A minibinder against an actinomycete DUF2493 protein

The target, a DUF2493 domain-containing protein from Actinomycetes: MIPESFSHVVLVTGSRSWNDEKSMRETFNDAWRDWGPKNVTRPVLISGHCAEGADAMAERLWRAAGFGIRTFPAAWSAHGKRAGFQRNQEMVDAAQVFRGAGAQVLCTAFLDLCRKPGCPQRGREQLMPHTPGHFSHGAIHCRARARAAGIMTTNVIHPF

The starting binder, 63 residues long: MRRAVLTRRGDTYHIRITAGGRYSDMYFVFDPADRDRRSDAEDLALMLEIATAEAEAFLRSLR

Co-folded model of the target and the binder:
């Protein structure tokens, strides 16, 4: 079997509340600029396929541009509460397969800072220990797996 | 060498942290509708607090 070949991979992760399309477009445009637009001949998006937020927005933009998309929905019925974390590892593993076949890979994380006292995502473990709030555990987990694999990260942060 | 570069583009601050041949980019997007309630100095202070935490996490990931 010959693995699929892509020139560039964007691994998207982020908040289910992300609603800033302008910043997301600018982030992808900056990635193209850094890579050289003429070099981006076969881009692909790797997405967790959440129904809203960063995943949904990124998929919409990439579909409109006619670029490839690979989705990794969480298998909630098969894995219960671990499904999101397992899906995140599958996304990074797929990105690493494409990188092994020659692709350049960038993880883009779209992060809303929650500072509300009653936020249900508040917990004992602070993902950003010196911040007065917290980010989505799923997005931070995905980014951590990407960093462990040596993938560069771009982080777009709404601190309010 | 470890390096942090801060630039500003409109309502967005960009910080690139570089260490060990790797980098992490941060883009902080401040809501312009809140501008009248906050000064530039308050925005910068909040950004730097978050960026410091992110830089520590990034550097730790390099081991």
């Amino acid at each position: 079997m010959i693995p699929e070949s892509f020139s560039h991979v964007v691994l998207v992760t982020g908040s289910r509340s992300w609603n800033d399309e302008k910043s997301m477009r600018e982030t992808f445009n900056d990635a193209w600029r850094d890579w050289g637009p003429k070099n981006v001949t076969r881009p692909v998006l790797i997405s967790g396929h959440c129904a809203e937020g960063a995943d949904a927005m990124a998929e919409r933009l990439w579909r409109a541009a006619g670029f490839g998309i690979r989705t990794f929905p969480a298998a909630w019925s098969a894995h219960g509460k671990r499904a999101g974390f397992q899906r995140n590892q599958e996304m990074v593993d797929a990105a690493q397969v494409f990188r092994g076949a020659g692709a350049q890979v960038l993880c883009t994380a779209f992060l809303d800072l929650c500072r509300k006292p009653g936020c249900p995502q508040r917990g004992r473990e602070q993902l950003m220990p010196h911040t007065p709030g917290h980010f989505s555990h799923g997005a931070i987990h995905c980014r951590a797996r990407a960093r462990a694999a040596g993938i560069m990260t771009t982080n777009v942060i709404h601190p309010f | 060498m470890r390096r942090a570069v801060l630039t500003r583009r409109g309502d967005t601050y960009h910080i690139r942290i570089t260490a060990g041949g790797r980098y992490s980019d941060m883009y902080f997007v401040f809501d312009p509708a809140d501008r009248d309630r906050r000064s530039d100095a308050e925005d910068l202070a909040l950004m730097l607090e978050i960026a410091t935490a992110e830089a520590e996490a990034f550097l730790r990931s390099l081991r």

The site centred on a target strand running from T153 to H158. The binder's third strand lay alongside it, with D25, Y27 and V29 making backbone hydrogen bonds to target T153, N155 and I157. At one end, binder R22 and Y23 rested against target G150 and M152; at the other, binder F30, R38 and L46 gathered around the target's P159–F160 tail. The binder's second helix set I50 against target M128 and paired E54 with target R143 and R147. All structures and outcomes here are computed predictions, untested by experiment.

The variant S24H+Y27S was predicted to bind far worse than the starting design. Binder S24 had hydrogen-bonded to target T153, and Y27 had lain against target T154 and V156. The variant could not be placed reliably. Crowding at 24 or loss of the ring at 27 may have unsettled the strand pairing.

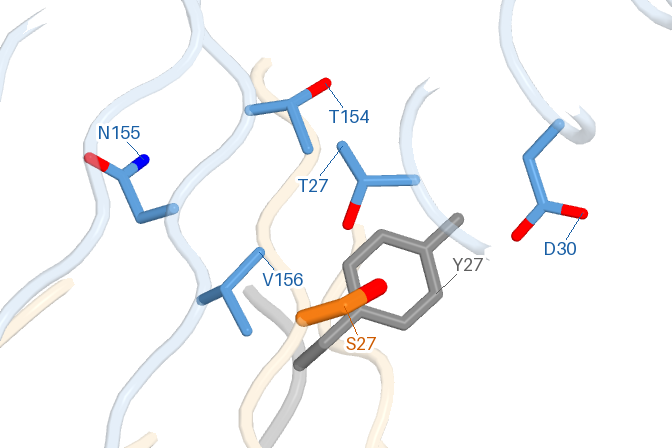
Y27S overlaid on the earlier pose, with the old side chain gray, the new one orange, and target residues including T154, N155 and V156 blue. In every panel, a dashed line is a polar contact in that particular model; the text counts only contacts that most of the models share.

Adding R9H to the starting binder was expected to weaken binding. R9, on the first strand, had no persistent contact with the target, and the histidine version found no dependable binding mode. The contacts do not explain this loss.

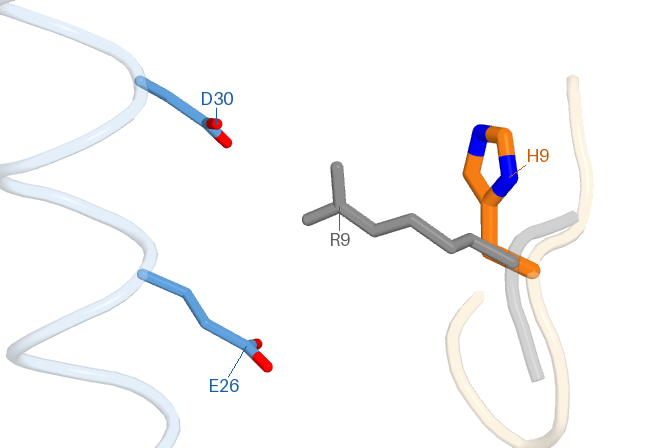
R9H, shown with target E26 and D30.

Put simply, R38M made the modelled binder hold on far less tightly. The loop arginine had leaned against target F160, and with methionine the docking became uncertain. Arginine can lay its flat, charged end on an aromatic ring, an interaction methionine may have failed to replace.

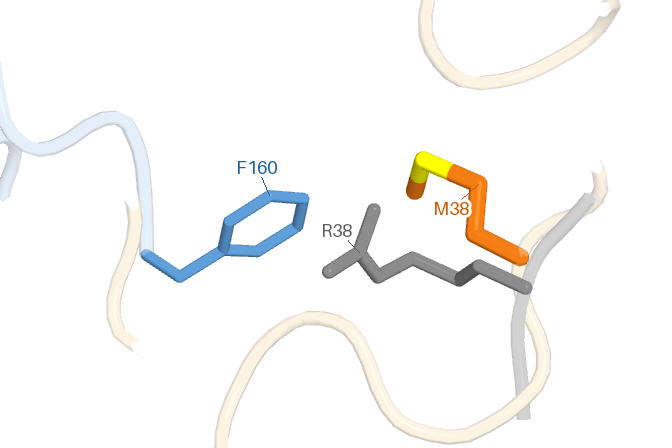
R38M overlaid on the earlier pose, with target F160.

Against the starting design, R22H came out far worse in predicted binding. Binder R22 had touched target G150 at one end of the paired strands. Histidine may lack the reach for that loop, though there was no trustworthy pose to confirm it.

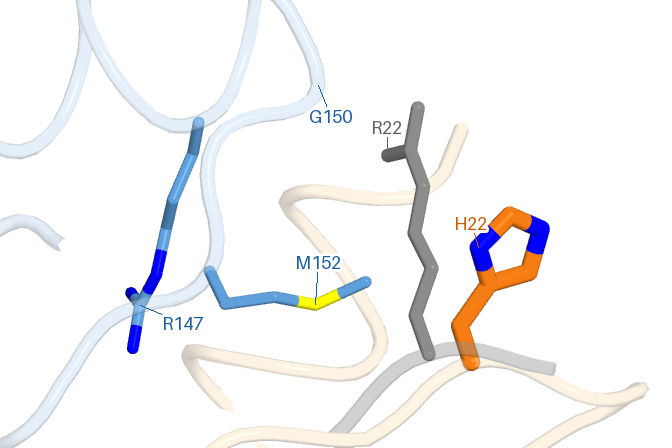
R22H overlaid on the earlier pose, with target R147, G150 and M152.

Introducing F58Y was predicted to loosen binding. F58, on the binder's second helix, had only grazed target R147, and the tyrosine variant had no well-defined placement. So slight a contact leaves the cost of an added hydroxyl unexplained.

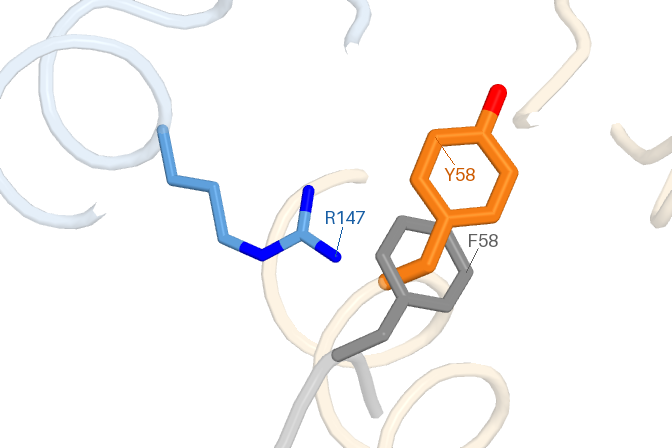
F58Y, shown with target R147.

In short, R38Y+A53H left the predicted grip about as it was. Y38 kept the contact with target F160 and added R115, while H53 reached target L127 and M128, where alanine had made no lasting contact. Binder D43 gained a salt bridge to target R115, binder L46 met target L113, and binder D34 touched F160 as binder F30 lost it. These changes may have offset one another, and neither replacement was kept.

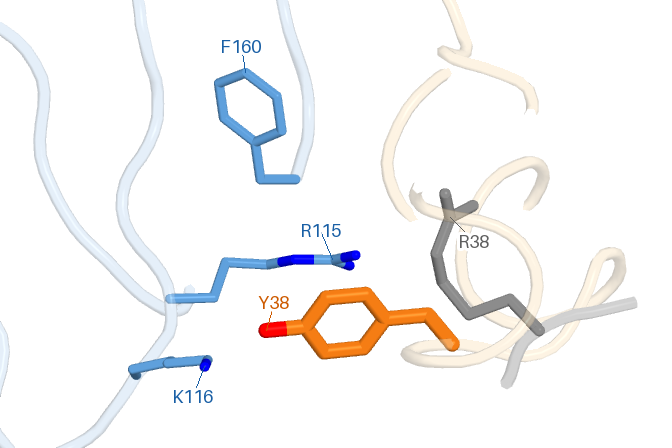
R38Y with target R115, K116 and F160, the old binder overlaid on the new pose.

The variant A53T+E54Y was computed to bind far worse than the start, and its position on the target was unresolved. A53 had no steady contact to lose, whereas E54 had bridged target R143 and R147. Removing that negative charge is the likelier cause, but the threonine may have contributed.

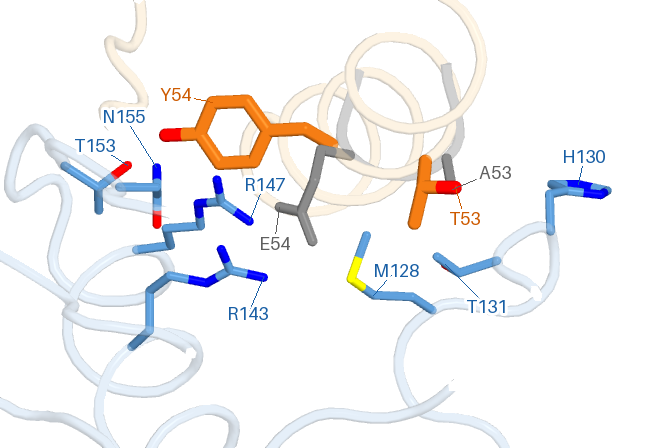
A53T+E54Y overlaid on the earlier pose, with target residues including M128, R143 and R147.

Putting R38N into the binder was expected to make binding weaker. No reliable pose emerged, and asparagine is probably too short to cover target F160 as arginine had. Taken with the methionine and tyrosine variants, this suggests that position 38 suits a long side chain ending in a flat group.

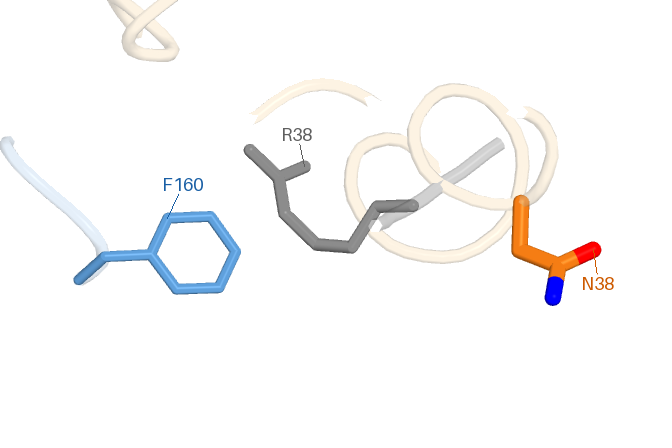
R38N overlaid on the earlier pose, with target F160.

In plain terms, D25L+E54Q made the binder stick far less tightly in the prediction. Binder D25 had sat in the paired strand against target T154, close to the like charge of target D34. Leucine would remove that repulsion, but glutamine would also forfeit the salt bridges of E54. With the docking uncertain, the two effects could not be separated.

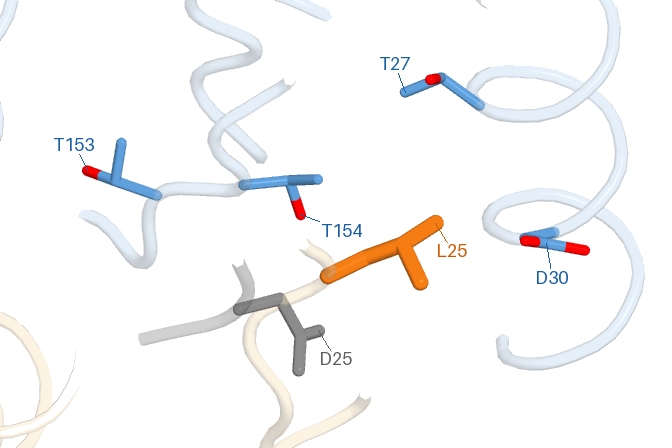
D25L, shown with target T27, D30, T153 and T154.

Compared with the start, Y23D was far worse in modelled binding. The tyrosine had covered target M152, and the variant found no convincing placement. A short, charged aspartate is presumably a poor partner for that nonpolar side chain.

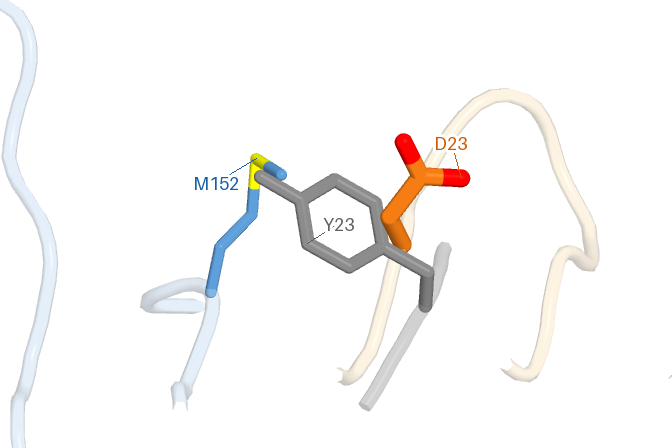
Y23D, shown with target M152.

Adding L46M+E54V was predicted to weaken binding greatly. Binder L46 had nestled against target P159 and F160, and the new complex was too uncertain to show what methionine did there. Every variant that removed E54 fared badly, which points to its charge pairing with the target arginines, although each also carried another replacement.

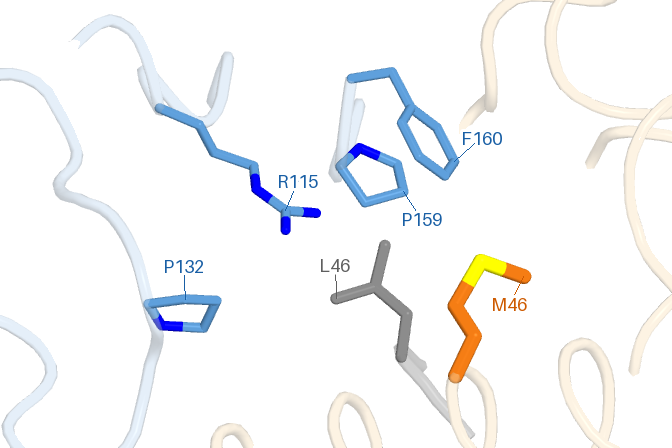
L46M overlaid on the earlier pose, with target R115, P132, P159 and F160.

Quite simply, L46R made the modelled binder hold far more tightly. From the second helix, arginine kept leucine's contacts with target P159 and F160, reached target T131, and hydrogen-bonded to the backbone of P159. Binder F28 also came against P159. The arginine's aliphatic stem apparently did the leucine's job while its polar tip secured the target's tail. This became the best design so far, and subsequent variants were built on it.

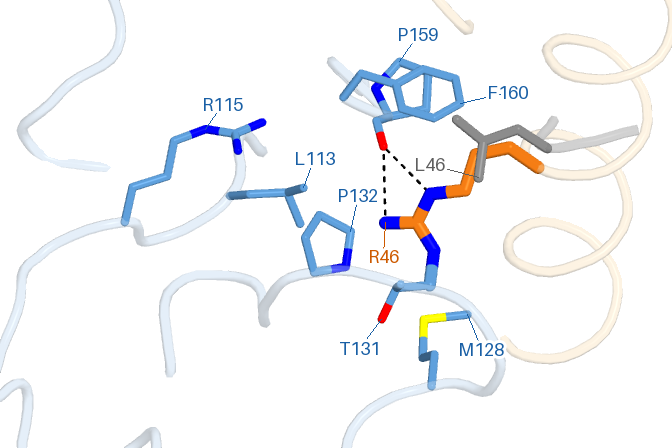
L46R, shown with target residues including T131, P159 and F160.

Relative to the L46R design, H14Y+M26L was worse in predicted binding. Position 14, on the binder's second strand, made no sustained target contact with either side chain. Binder M26 had lain against target I157, whereas leucine met N155 instead. Trading a hydrophobic partner for a polar one may account for the loss, though an indirect effect of Y14 remains possible.

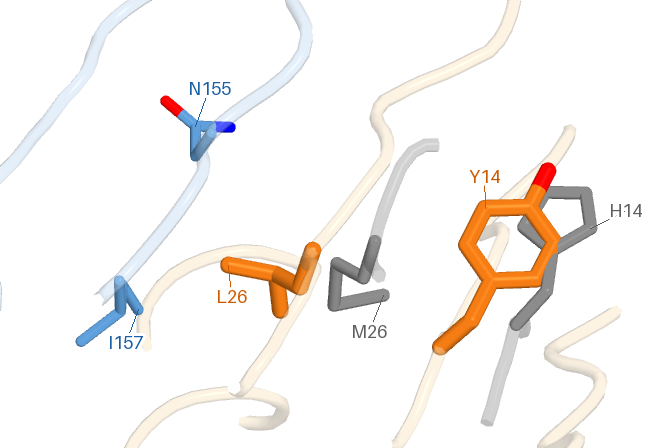
H14Y+M26L, shown with target N155 and I157.

Bringing in Y27R+R46F was expected to make binding much weaker. R27 preserved the backbone pairing, exchanged target T154 for V156, and formed a salt bridge to target D30. F46 touched target L113, T131, P159 and F160 but could not hydrogen-bond to the P159 backbone. Binder A53 gained target M128, while binder F28 and I50 lost P159 and binder R22 lost M152. The new salt bridge seemingly could not make up for a looser hold on the tail.

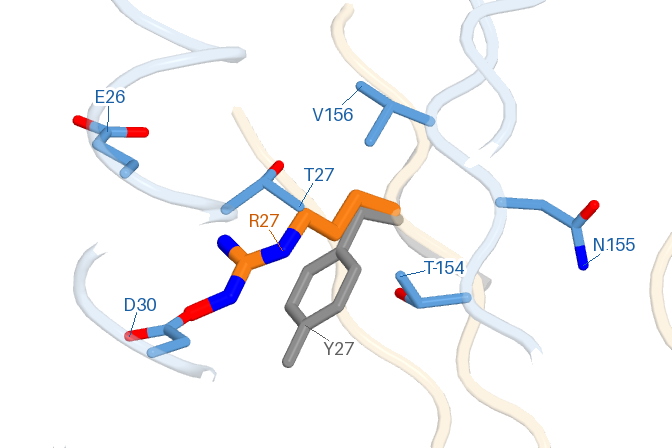
Y27R, shown with target residues including D30, T154 and V156.

Put simply, R22I+R38M gave a far weaker predicted grip than the best design so far. The two binder arginines had rested on target M152 and F160, respectively, and without them the binder could not be placed with confidence. This agreed with the earlier single replacements at both positions.

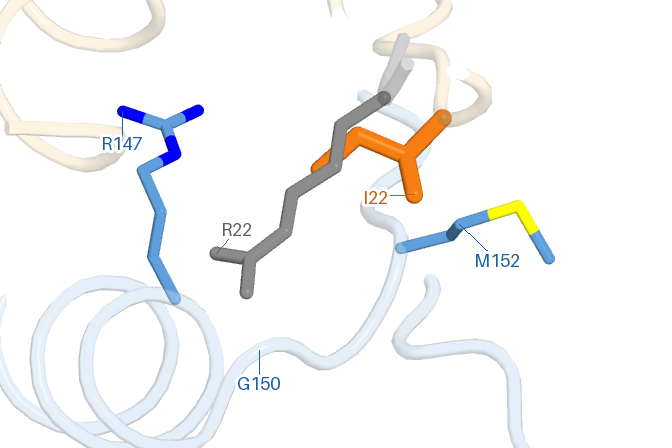
R22I, shown with target R147, G150 and M152.

The variant S24H+I50H was computed to bind far worse than the L46R design and gave no dependable pose. In that design, binder S24 had hydrogen-bonded to target T153 and N155, and I50 had sat among target M128, I157 and P159. Histidine may be too bulky for the first site and too polar for the second, but neither replacement was tried alone.

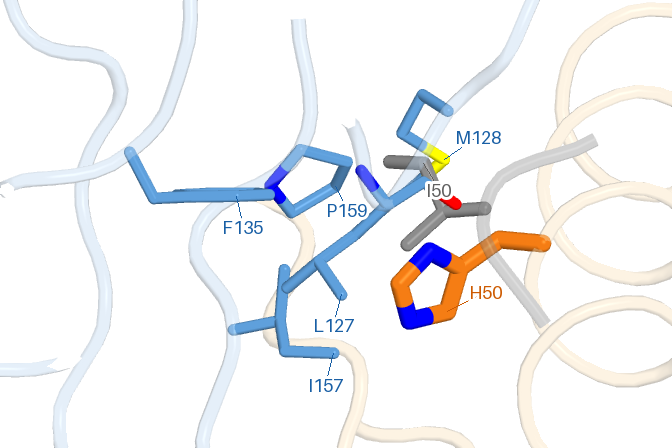
I50H, shown with target L127, M128, F135, I157 and P159.

Adding E49I+F58L was predicted to weaken binding sharply. Binder E49 had skimmed the target loop from M128 to T131, whereas isoleucine brushed only T131. L58, like phenylalanine, scarcely reached target R147. The binder also shifted on the target, and these faint contacts do not by themselves explain so large a loss.

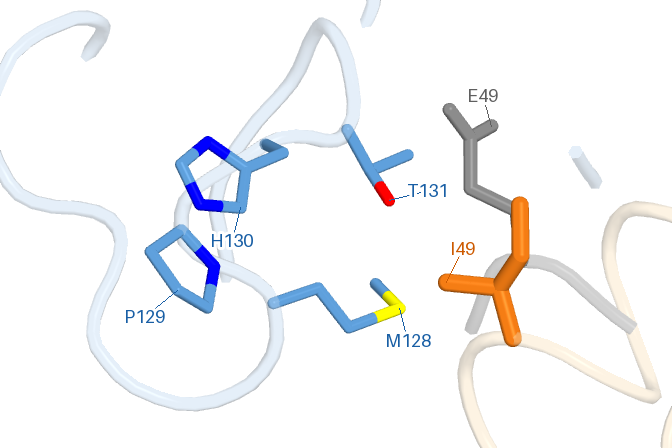
E49I, shown with target M128, P129, H130 and T131.

In plain terms, A53V+F58W made the modelled binder stick more tightly than L46R alone. Valine settled against target L127 and M128, where alanine had only grazed M128, and tryptophan made fuller contact with target R147. Binder R46 gained a hydrogen bond to target T131, and binder E49 met target H130 and bonded to its backbone. In exchange, binder I50 lost target I157, and E54 lost its salt bridge to R147 while keeping R143. The larger side chains probably seated the helix better, though neither can be credited separately. Both were kept.

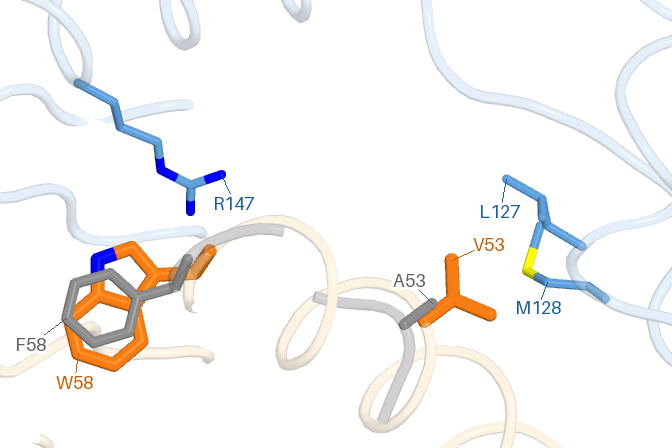
A53V+F58W, shown with target L127, M128 and R147.

The best design overall, predicted to bind far better than the start, carried L46R+A53V+F58W: MRRAVLTRRGDTYHIRITAGGRYSDMYFVFDPADRDRRSDAEDLARMLEIATVEAEAWLRSLR

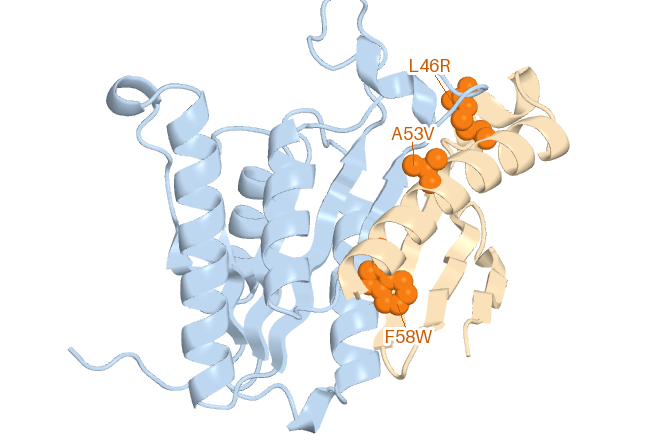
The whole final complex, with the target pale blue, the binder pale orange, and the side chains changed by L46R+A53V+F58W as orange spheres.

The predictions favor a binder that pairs its backbone at 25, 27 and 29 with the target's T153–I157 strand and holds both ends. At one end, that means keeping binder R22 and Y23 against target M152, probably with a small hydrogen-bonding residue at 24. At the other, it means aromatics at 28 and 30 around the target's tail, a long, flat-ended side chain at 38 against F160, and above all arginine at 46, which combines packing with a hydrogen bond to the P159 backbone.

Elsewhere on the binder's second helix, where most evidence came from paired replacements, they favor glutamate at 49 for the target's H130–T131 loop, aliphatic residues at 50 and 53 around M128, glutamate at 54 for R143, and tryptophan at 58 against R147. They argue against removing the charge at 54, putting an acid at 23, crowding 24, or giving up the polar tips at 38 and 46 for purely hydrophobic side chains.